# A minibinder against phenylacetic acid degradation protein

A helical valine, flanked by other greasy side chains and ringed by charged ones, marks the middle of this site on phenylacetic acid degradation protein from the Terrabacteria group. The binder is a 64-residue helical miniprotein. Every structure here is a model, and each verdict on binding comes from computation rather than measurement.

Target: MEPIDDRPVATLEIMREVIKASPFNALLGAEILECGKGIAELQLPIRPELTQHHGFAHGAVVGCVADNACAWAAASVVGDVVTAEYKLHLLAPAIGDRLIGRGRVIRASSRLVTASSDVYAVKDGKERHVATMLATIMPVGRPPRAKE

Starting binder: SIKEVVEAIQAGDYERVLELIRELLEEAGYSEDDIENALETVREKLKYGWFEAIIFALHDMLNQ

Modelled complex:
Amino acid sequence: MEPIDDRPVATLEIMREVIKASPFNALLGAEILECGKGIAELQLPIRPELTQHHGFAHGAVVGCVADNACAWAAASVVGDVVTAEYKLHLLAPAIGDRLIGRGRVIRASSRLVTASSDVYAVKDGKERHVATMLATIMPVGRPPRAKE
Amino acid sequence: SIKEVVEAIQAGDYERVLELIRELLEEAGYSEDDIENALETVREKLKYGWFEAIIFALHDMLNQ
Repeated sequence: MEPIDDRPVATLEIMREVIKASPFNALLGAEILECGKGIAELQLPIRPELTQHHGFAHGAVVGCVADNACAWAAASVVGDVVTAEYKLHLLAPAIGDRLIGRGRVIRASSRLVTASSDVYAVKDGKERHVATMLATIMPVGRPPRAKE
Repeated sequence: SIKEVVEAIQAGDYERVLELIRELLEEAGYSEDDIENALETVREKLKYGWFEAIIFALHDMLNQ
């Protein structure tokens, strides 16, 4: 999906800058692997600090990966964004050495972006689908459009 | 450069962040009034640690 207008949008290099500046991401440890044209992919090592008492990644951490994948995919089309809402389904225990989040834009406008993402846990080089998300993402810092 | 702004943020050198942003906006041809308004917003973002907003705003203002 191409950007909706001439506003600067997130690219892989811009998102690396943003992530480097992010105190939340310093805590989380996510790395962006792909960003552009309504697609984002990120990975996150499952450190012991991110696990819950049964040894798999905390559901909130899985949710962070899902949300970032949606938001970063949206930013690649519309520029800076905030998440307005989402529905997260945790499908399986997140057991492995890392999480992979894959986000995509379904539809975008200057007012609203619908995006989805899937999260996978990687163990022994194999991916297991552990979550899915549908999200509403809102562009920020844009001037109001006059009329549709 | 925006890379230098990111490095200054990571170093916690917020005075240098403001200096670099002023230089970038002057080079881009913004008026002194617009620069001072932008720097005031940047100071607020630095105060609360909202650094990502600074980076996105710079790309918007520099059309990059």

At the start, binder helix 4 makes most of the contacts. Its E52, I55 and F56 surround that valine, target V18, while F51 covers target A21 and P23. Binder E52, H59 and D60 make polar contacts with target S22, E17 and R7, respectively. Each variant is built on the current lead and compared with it.

## I9->L + E52->R

I9->L + E52->R is predicted to be strongly deleterious, and the starting design stays. Binder I9, in helix 1, only grazes target A21, whereas E52 lies against target V18 and hydrogen-bonds to S22. Arginine reverses the charge and lengthens the side chain, which may not suit that spot. The variant has no reliable pose, so its contacts cannot be read.

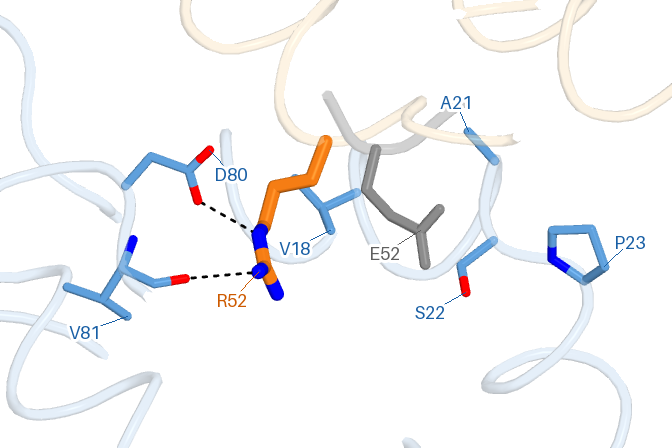
Binder E52->R near target V18, S22 and D80, with the old side chain gray, the new one orange and target residues blue. Throughout, dashed lines are the polar contacts of just the one model drawn; a bond that most other predictions lack is treated as absent in the text.

## F51->S + E52->G + D60->A

With F51->S + E52->G + D60->A, the binder is less likely to bind, by the model. S51 hydrogen-bonds to the backbone of target A21 but gives up the ring's contact with P23. G52 loses the bond to target S22 and hardly reaches V18, and A60 trades the salt bridge with target R7 for contact with P8. Binder F56 picks up target A10 and I14, apparently too little to offset three truncated side chains.

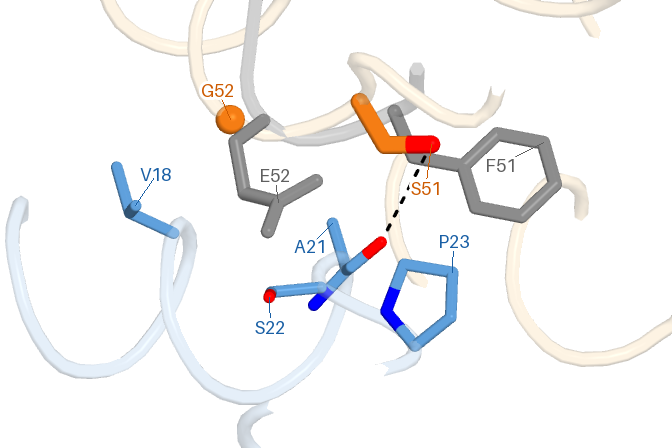
Binder F51->S + E52->G beside target V18, A21, S22 and P23.

## V6->Y + F56->K + D60->I

V6->Y + F56->K + D60->I underperforms badly in silico. In the current lead, binder V6 rests against target E17 and K20, F56 covers target M15, V18 and D80, and D60 pairs with target R7. The variant cannot be placed with confidence. Plausibly, lysine puts a charge on a largely nonpolar patch while isoleucine leaves the arginine without its partner, and the bulkier tyrosine may contribute too.

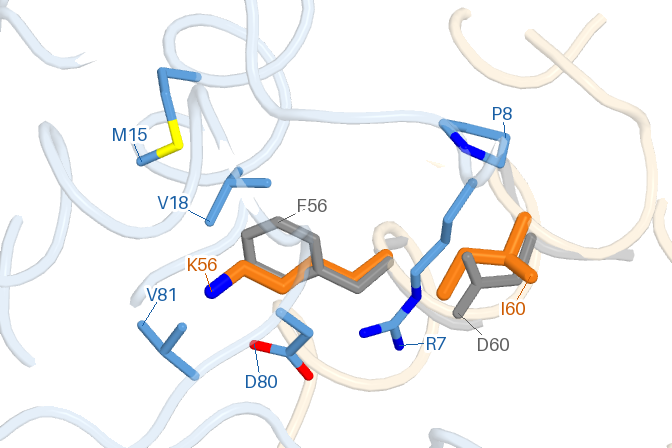
Binder F56->K + D60->I, overlaid on the earlier design's pose, near target R7, M15, V18 and D80.

## I9->L + E52->D + F56->Y

Though chemically conservative, I9->L + E52->D + F56->Y is predicted to impair binding severely. No dependable pose emerges. Aspartate keeps the charge of binder E52 but is one carbon shorter, perhaps too short to span target V18 and S22. Tyrosine adds a hydroxyl to the ring lying against target M15 and V18. Neither effect can be separated from the helix 1 edit.

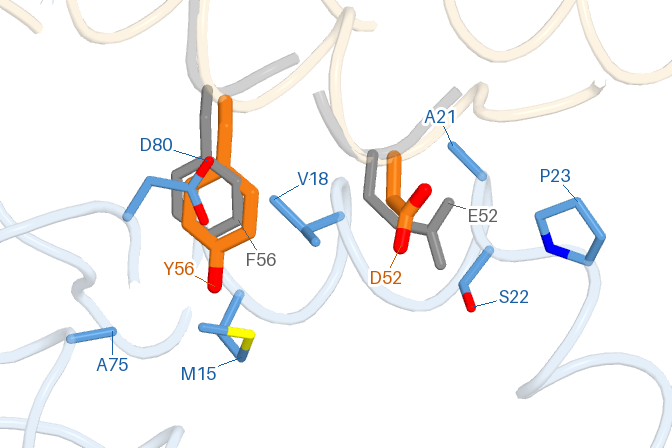
Binder E52->D + F56->Y among target M15, V18, S22 and D80.

## Y30->W + N37->E + H59->N

Y30->W + N37->E + H59->N is predicted to be beneficial and becomes the current lead. Binder positions 30, in a loop, and 37, in helix 3, have no stable target contact before or after. At 59, histidine's hydrogen bond to target E17 gives way to one from asparagine to the backbone of target V9, and contact with I14 persists.

Binder I2 and I55 now meet target E17, and binder Q10 bonds to the backbone of target K20. The smaller amide may let the binder seat better, although the gain belongs to the three edits together.

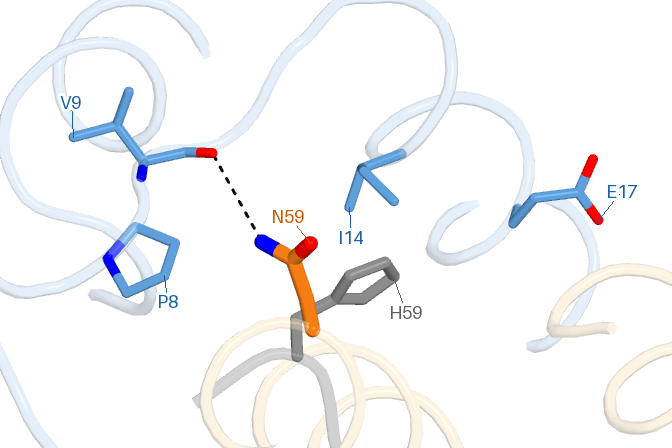
Binder H59->N near target V9, I14 and E17.

## Q10->M + E52->L + D60->I

Q10->M + E52->L + D60->I is predicted to be very harmful. These nonpolar side chains cannot reproduce the bonds from binder Q10 to the target K20 backbone, from E52 to target S22, or from D60 to target R7. The model finds no convincing pose, suggesting that extra hydrophobic surface is a poor substitute for these directional contacts.

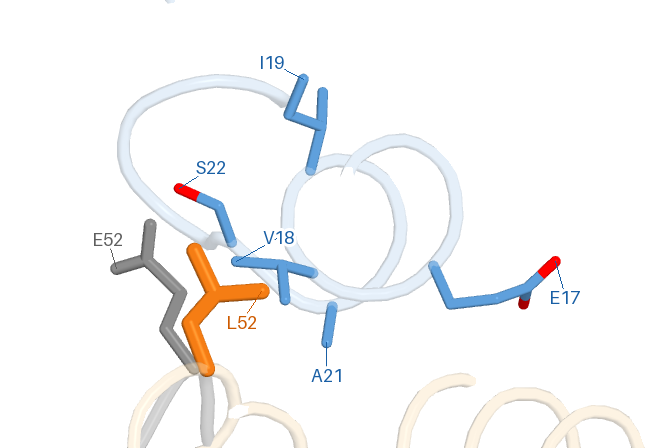
Binder E52->L, superimposed on the earlier design's pose, near target V18, A21 and S22.

## Y14->H + D34->A + F51->Y

The variant Y14->H + D34->A + F51->Y outperforms the current lead in silico and replaces it. Binder position 14, in helix 2, stays clear of the target. Y51 covers target A21 and P23 as phenylalanine did, and A34 in helix 3 brushes target R145 and A146, where aspartate had no lasting contact.

Binder E37 and M61 now reach target P144 and P143, respectively, and binder I9 settles against target A21. Engaging the target's proline-rich C-terminal tail may explain the gain, but no single edit can be credited.

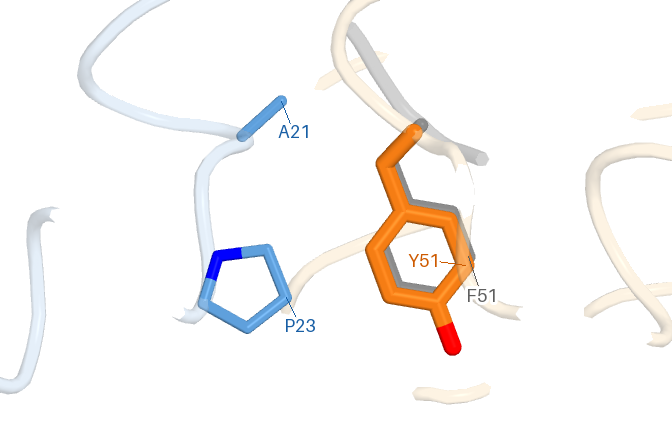
Binder F51->Y beside target A21 and P23.

## S31->N + E37->Y + A53->K

S31->N + E37->Y + A53->K is predicted to impair binding and is dropped. Binder N31, in a loop, skims target K147, and Y37 keeps glutamate's contact with target P144. K53 turns alanine's faint contact with target D80 into a salt bridge. Binder A38 and Q64 also engage target P144, and D60 meets target P8. These added contacts do not explain the decline.

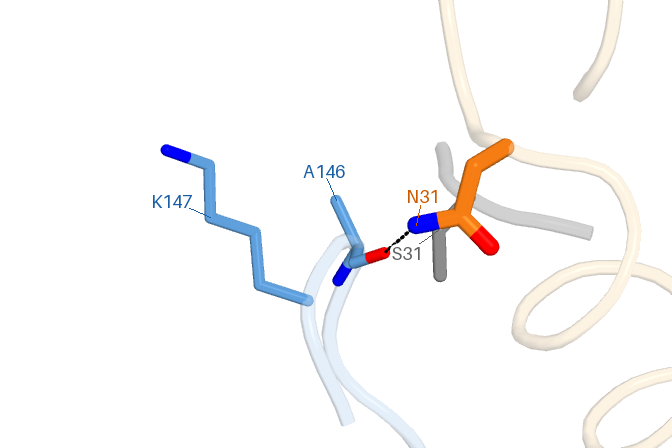
Binder S31->N near target A146 and K147.

## A34->Q + A53->S

A34->Q + A53->S makes the binder more likely to bind, by the model, and both edits carry forward. Binder Q34 extends alanine's light contact with target R145 and A146 to K147 and E148. S53, like alanine, only just reaches target D80.

Binder D60 gains a salt bridge with target R142, and Q64 hydrogen-bonds to the backbone of target P144, which binder E37 no longer contacts. The benefit may therefore be indirect, through a better fit to the tail.

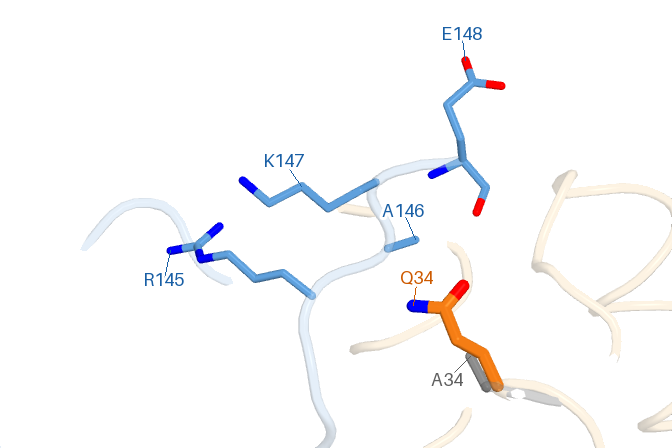
Binder A34->Q alongside target R145, A146, K147 and E148.

## W30->I + N59->F + Q64->V

W30->I + N59->F + Q64->V is predicted to be highly deleterious. Binder W30 touches target A146 in the current lead, and isoleucine does too. F59 lies against target I14 and E17 but cannot make asparagine's bond to the V9 backbone. Binder Q64 bonds to the backbone of target P144 and A146 and contacts R145, whereas valine merely grazes target P8 and I14. Losing these backbone bonds probably outweighs the new contacts of binder I55 and F56 with target A21 and A10.

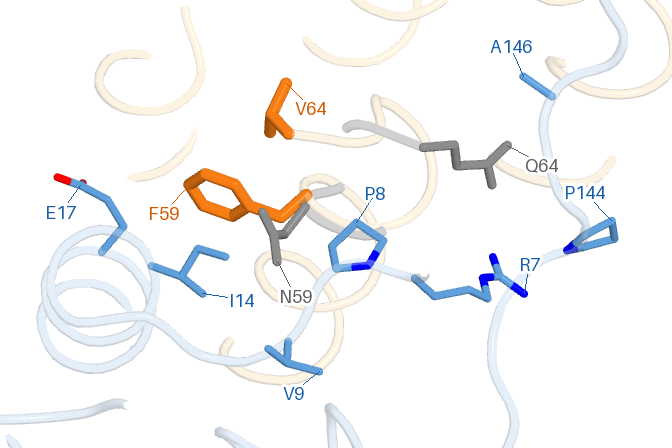
Binder N59->F + Q64->V with target V9, I14, E17, P144 and A146.

## Q34->E + F56->V

The pair Q34->E + F56->V underperforms by a wide margin in silico, leaving no trustworthy pose. Binder Q34 has only glancing contact with the tail, but F56 spans target M15, V18, A75 and D80. Valine is probably too small to cover that patch, though the new charge at 34 may also matter.

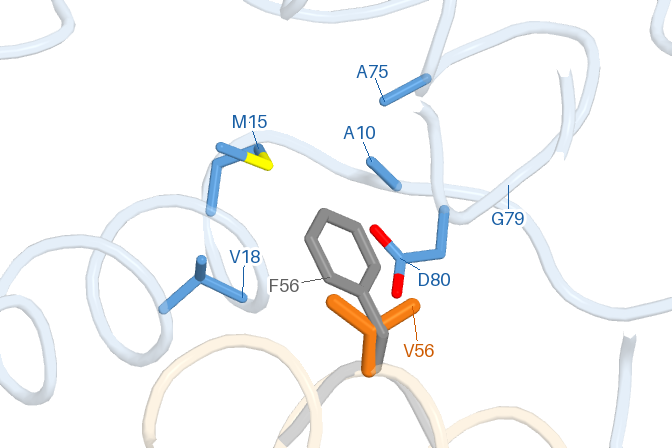
Binder F56->V, laid over the earlier design's pose, near target M15, V18, A75 and D80.

## K3->R + Q10->R + S53->D

After K3->R + Q10->R + S53->D, the binder is much less likely to bind, by the model. Binder R3 touches target E17 without lysine's salt bridge and remains near the positive K20. R10 preserves the bond to the target K20 backbone. D53 sets a negative charge beside target D80, and repulsion could explain why binder F56 loses target A75, D60 loses R142 and Q64 loses its bond to P144.

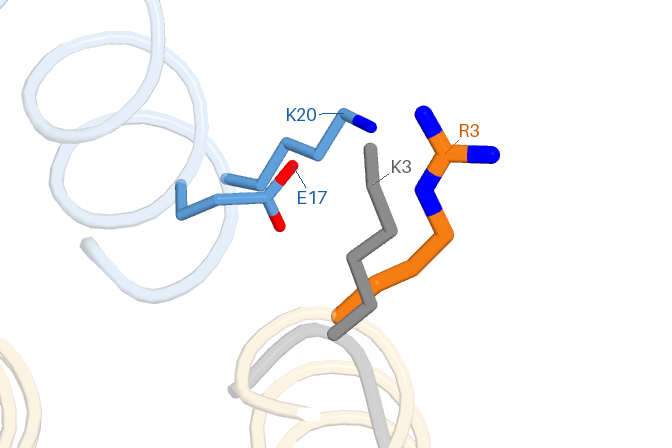
Binder K3->R near target E17 and K20.

## E52->Q + S53->A

Small as the edits are, E52->Q + S53->A is predicted to be very harmful. Binder Q52 still lies against target V18 and S22 but no longer hydrogen-bonds to the serine. A53 keeps a faint contact with target D80. Binder D60 loses target R142, and Q64 loses R145. Since earlier leads carry alanine at 53, the missing carboxylate is the likelier cause of so large a drop.

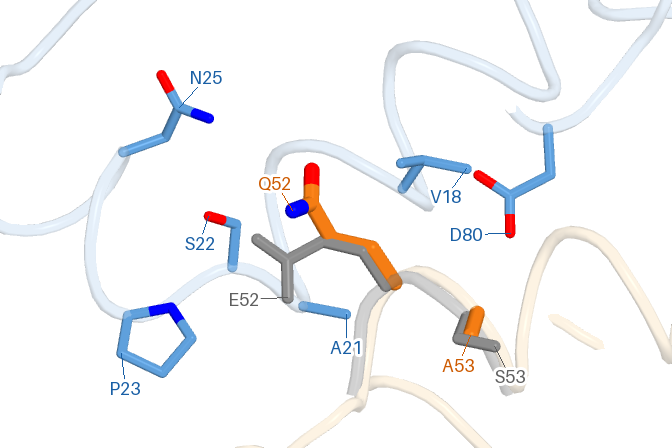
Binder E52->Q + S53->A near target V18, S22 and D80.

## E52->Q + S53->A + N59->H

E52->Q + S53->A + N59->H also falls far below the current lead in silico. Binder Q52 keeps target V18 but leaves S22 to bond with D80, which A53 still brushes. H59 contacts target P8 and I14 and bonds to E17 instead of the V9 backbone. Binder F56 gains target V9, A10 and I14, while binder I2 and K3 lose target E17. The binder seems to shift, and restoring histidine does not rescue the other two edits.

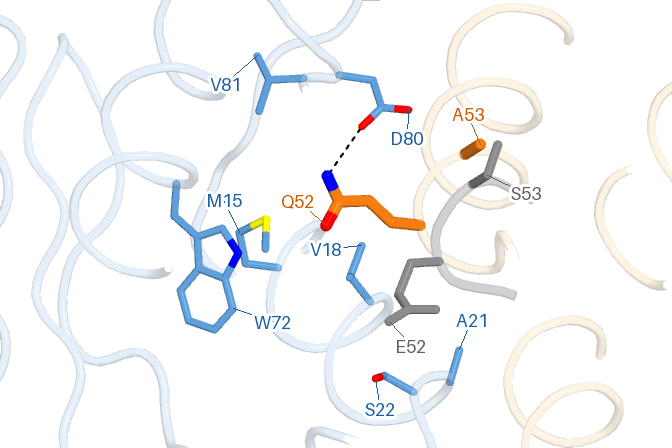
Binder E52->Q + S53->A among target M15, V18, S22 and D80.

## I55->T + D60->E

I55->T + D60->E is predicted to impair binding greatly, and the pose becomes uncertain. Binder I55 sits against target E17 and V18, where threonine would offer less nonpolar surface. Binder D60 bridges target R7 and R142 and touches P143. Glutamate keeps the charge, but its extra length may misplace the carboxylate. Either edit could be responsible.

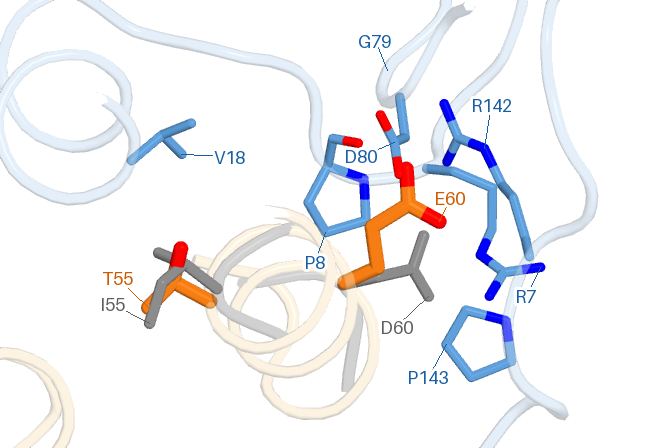
Binder I55->T + D60->E, placed on the earlier design's pose, near target R7, V18, R142 and P143.

## K3->R + E52->N

K3->R + E52->N is predicted to be strongly deleterious. Here binder R3 keeps the salt bridge with target E17 and is no longer close to K20. N52 retains target V18 but loses S22 entirely. Binder S53 gains a hydrogen bond to target D80, and I55 reaches target A21, yet the lost serine bond appears to matter more.

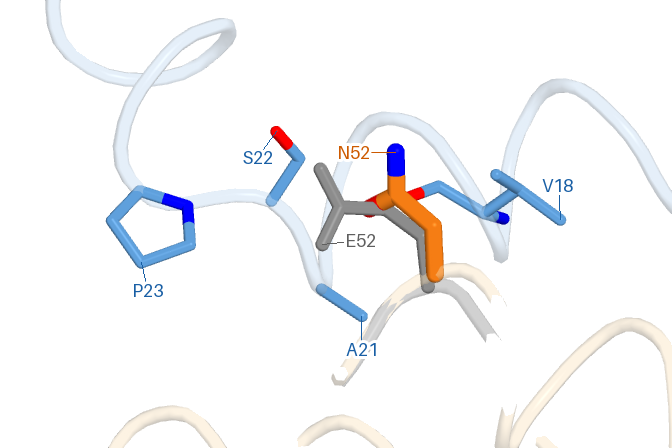
Binder E52->N beside target V18 and S22.

## What this target wants

The best design is the lead produced by A34->Q + A53->S. Relative to the start it carries Y14->H + Y30->W + D34->Q + N37->E + F51->Y + A53->S + H59->N. It is predicted to be far more likely to bind, with a confidently modelled interface.

Final binder: SIKEVVEAIQAGDHERVLELIRELLEEAGWSEDQIEEALETVREKLKYGWYESIIFALNDMLNQ

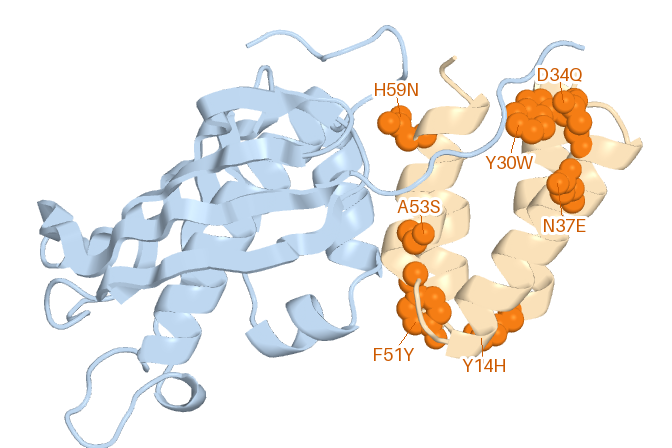
The final complex, with the target pale blue, the binder pale orange and side chains that differ from the start as orange spheres.

The predictions favor a nonpolar center on binder helix 4: an aromatic ring at 51 over target A21 and P23, isoleucine at 55 against V18, and phenylalanine at 56 across M15, V18 and A75. They also favor glutamate at 52, bonded to target S22, and aspartate at 60, paired with target R7 and R142. Every variant replacing E52, F56 or D60 fares worse, though always alongside other edits.

Around that center, the model prefers amides at binder 59 and 64, which bond to the target backbone at V9 and in the tail, and a small neutral residue at 53. On helix 1, the final design uses K3 to pair with target E17 and Q10 to bond to the K20 backbone. The computed results argue against shrinking the central hydrophobic side chains, swapping polar anchors for greasy ones, putting either charge at 53, or assuming that a conservative substitution at 52 or 60 is safe.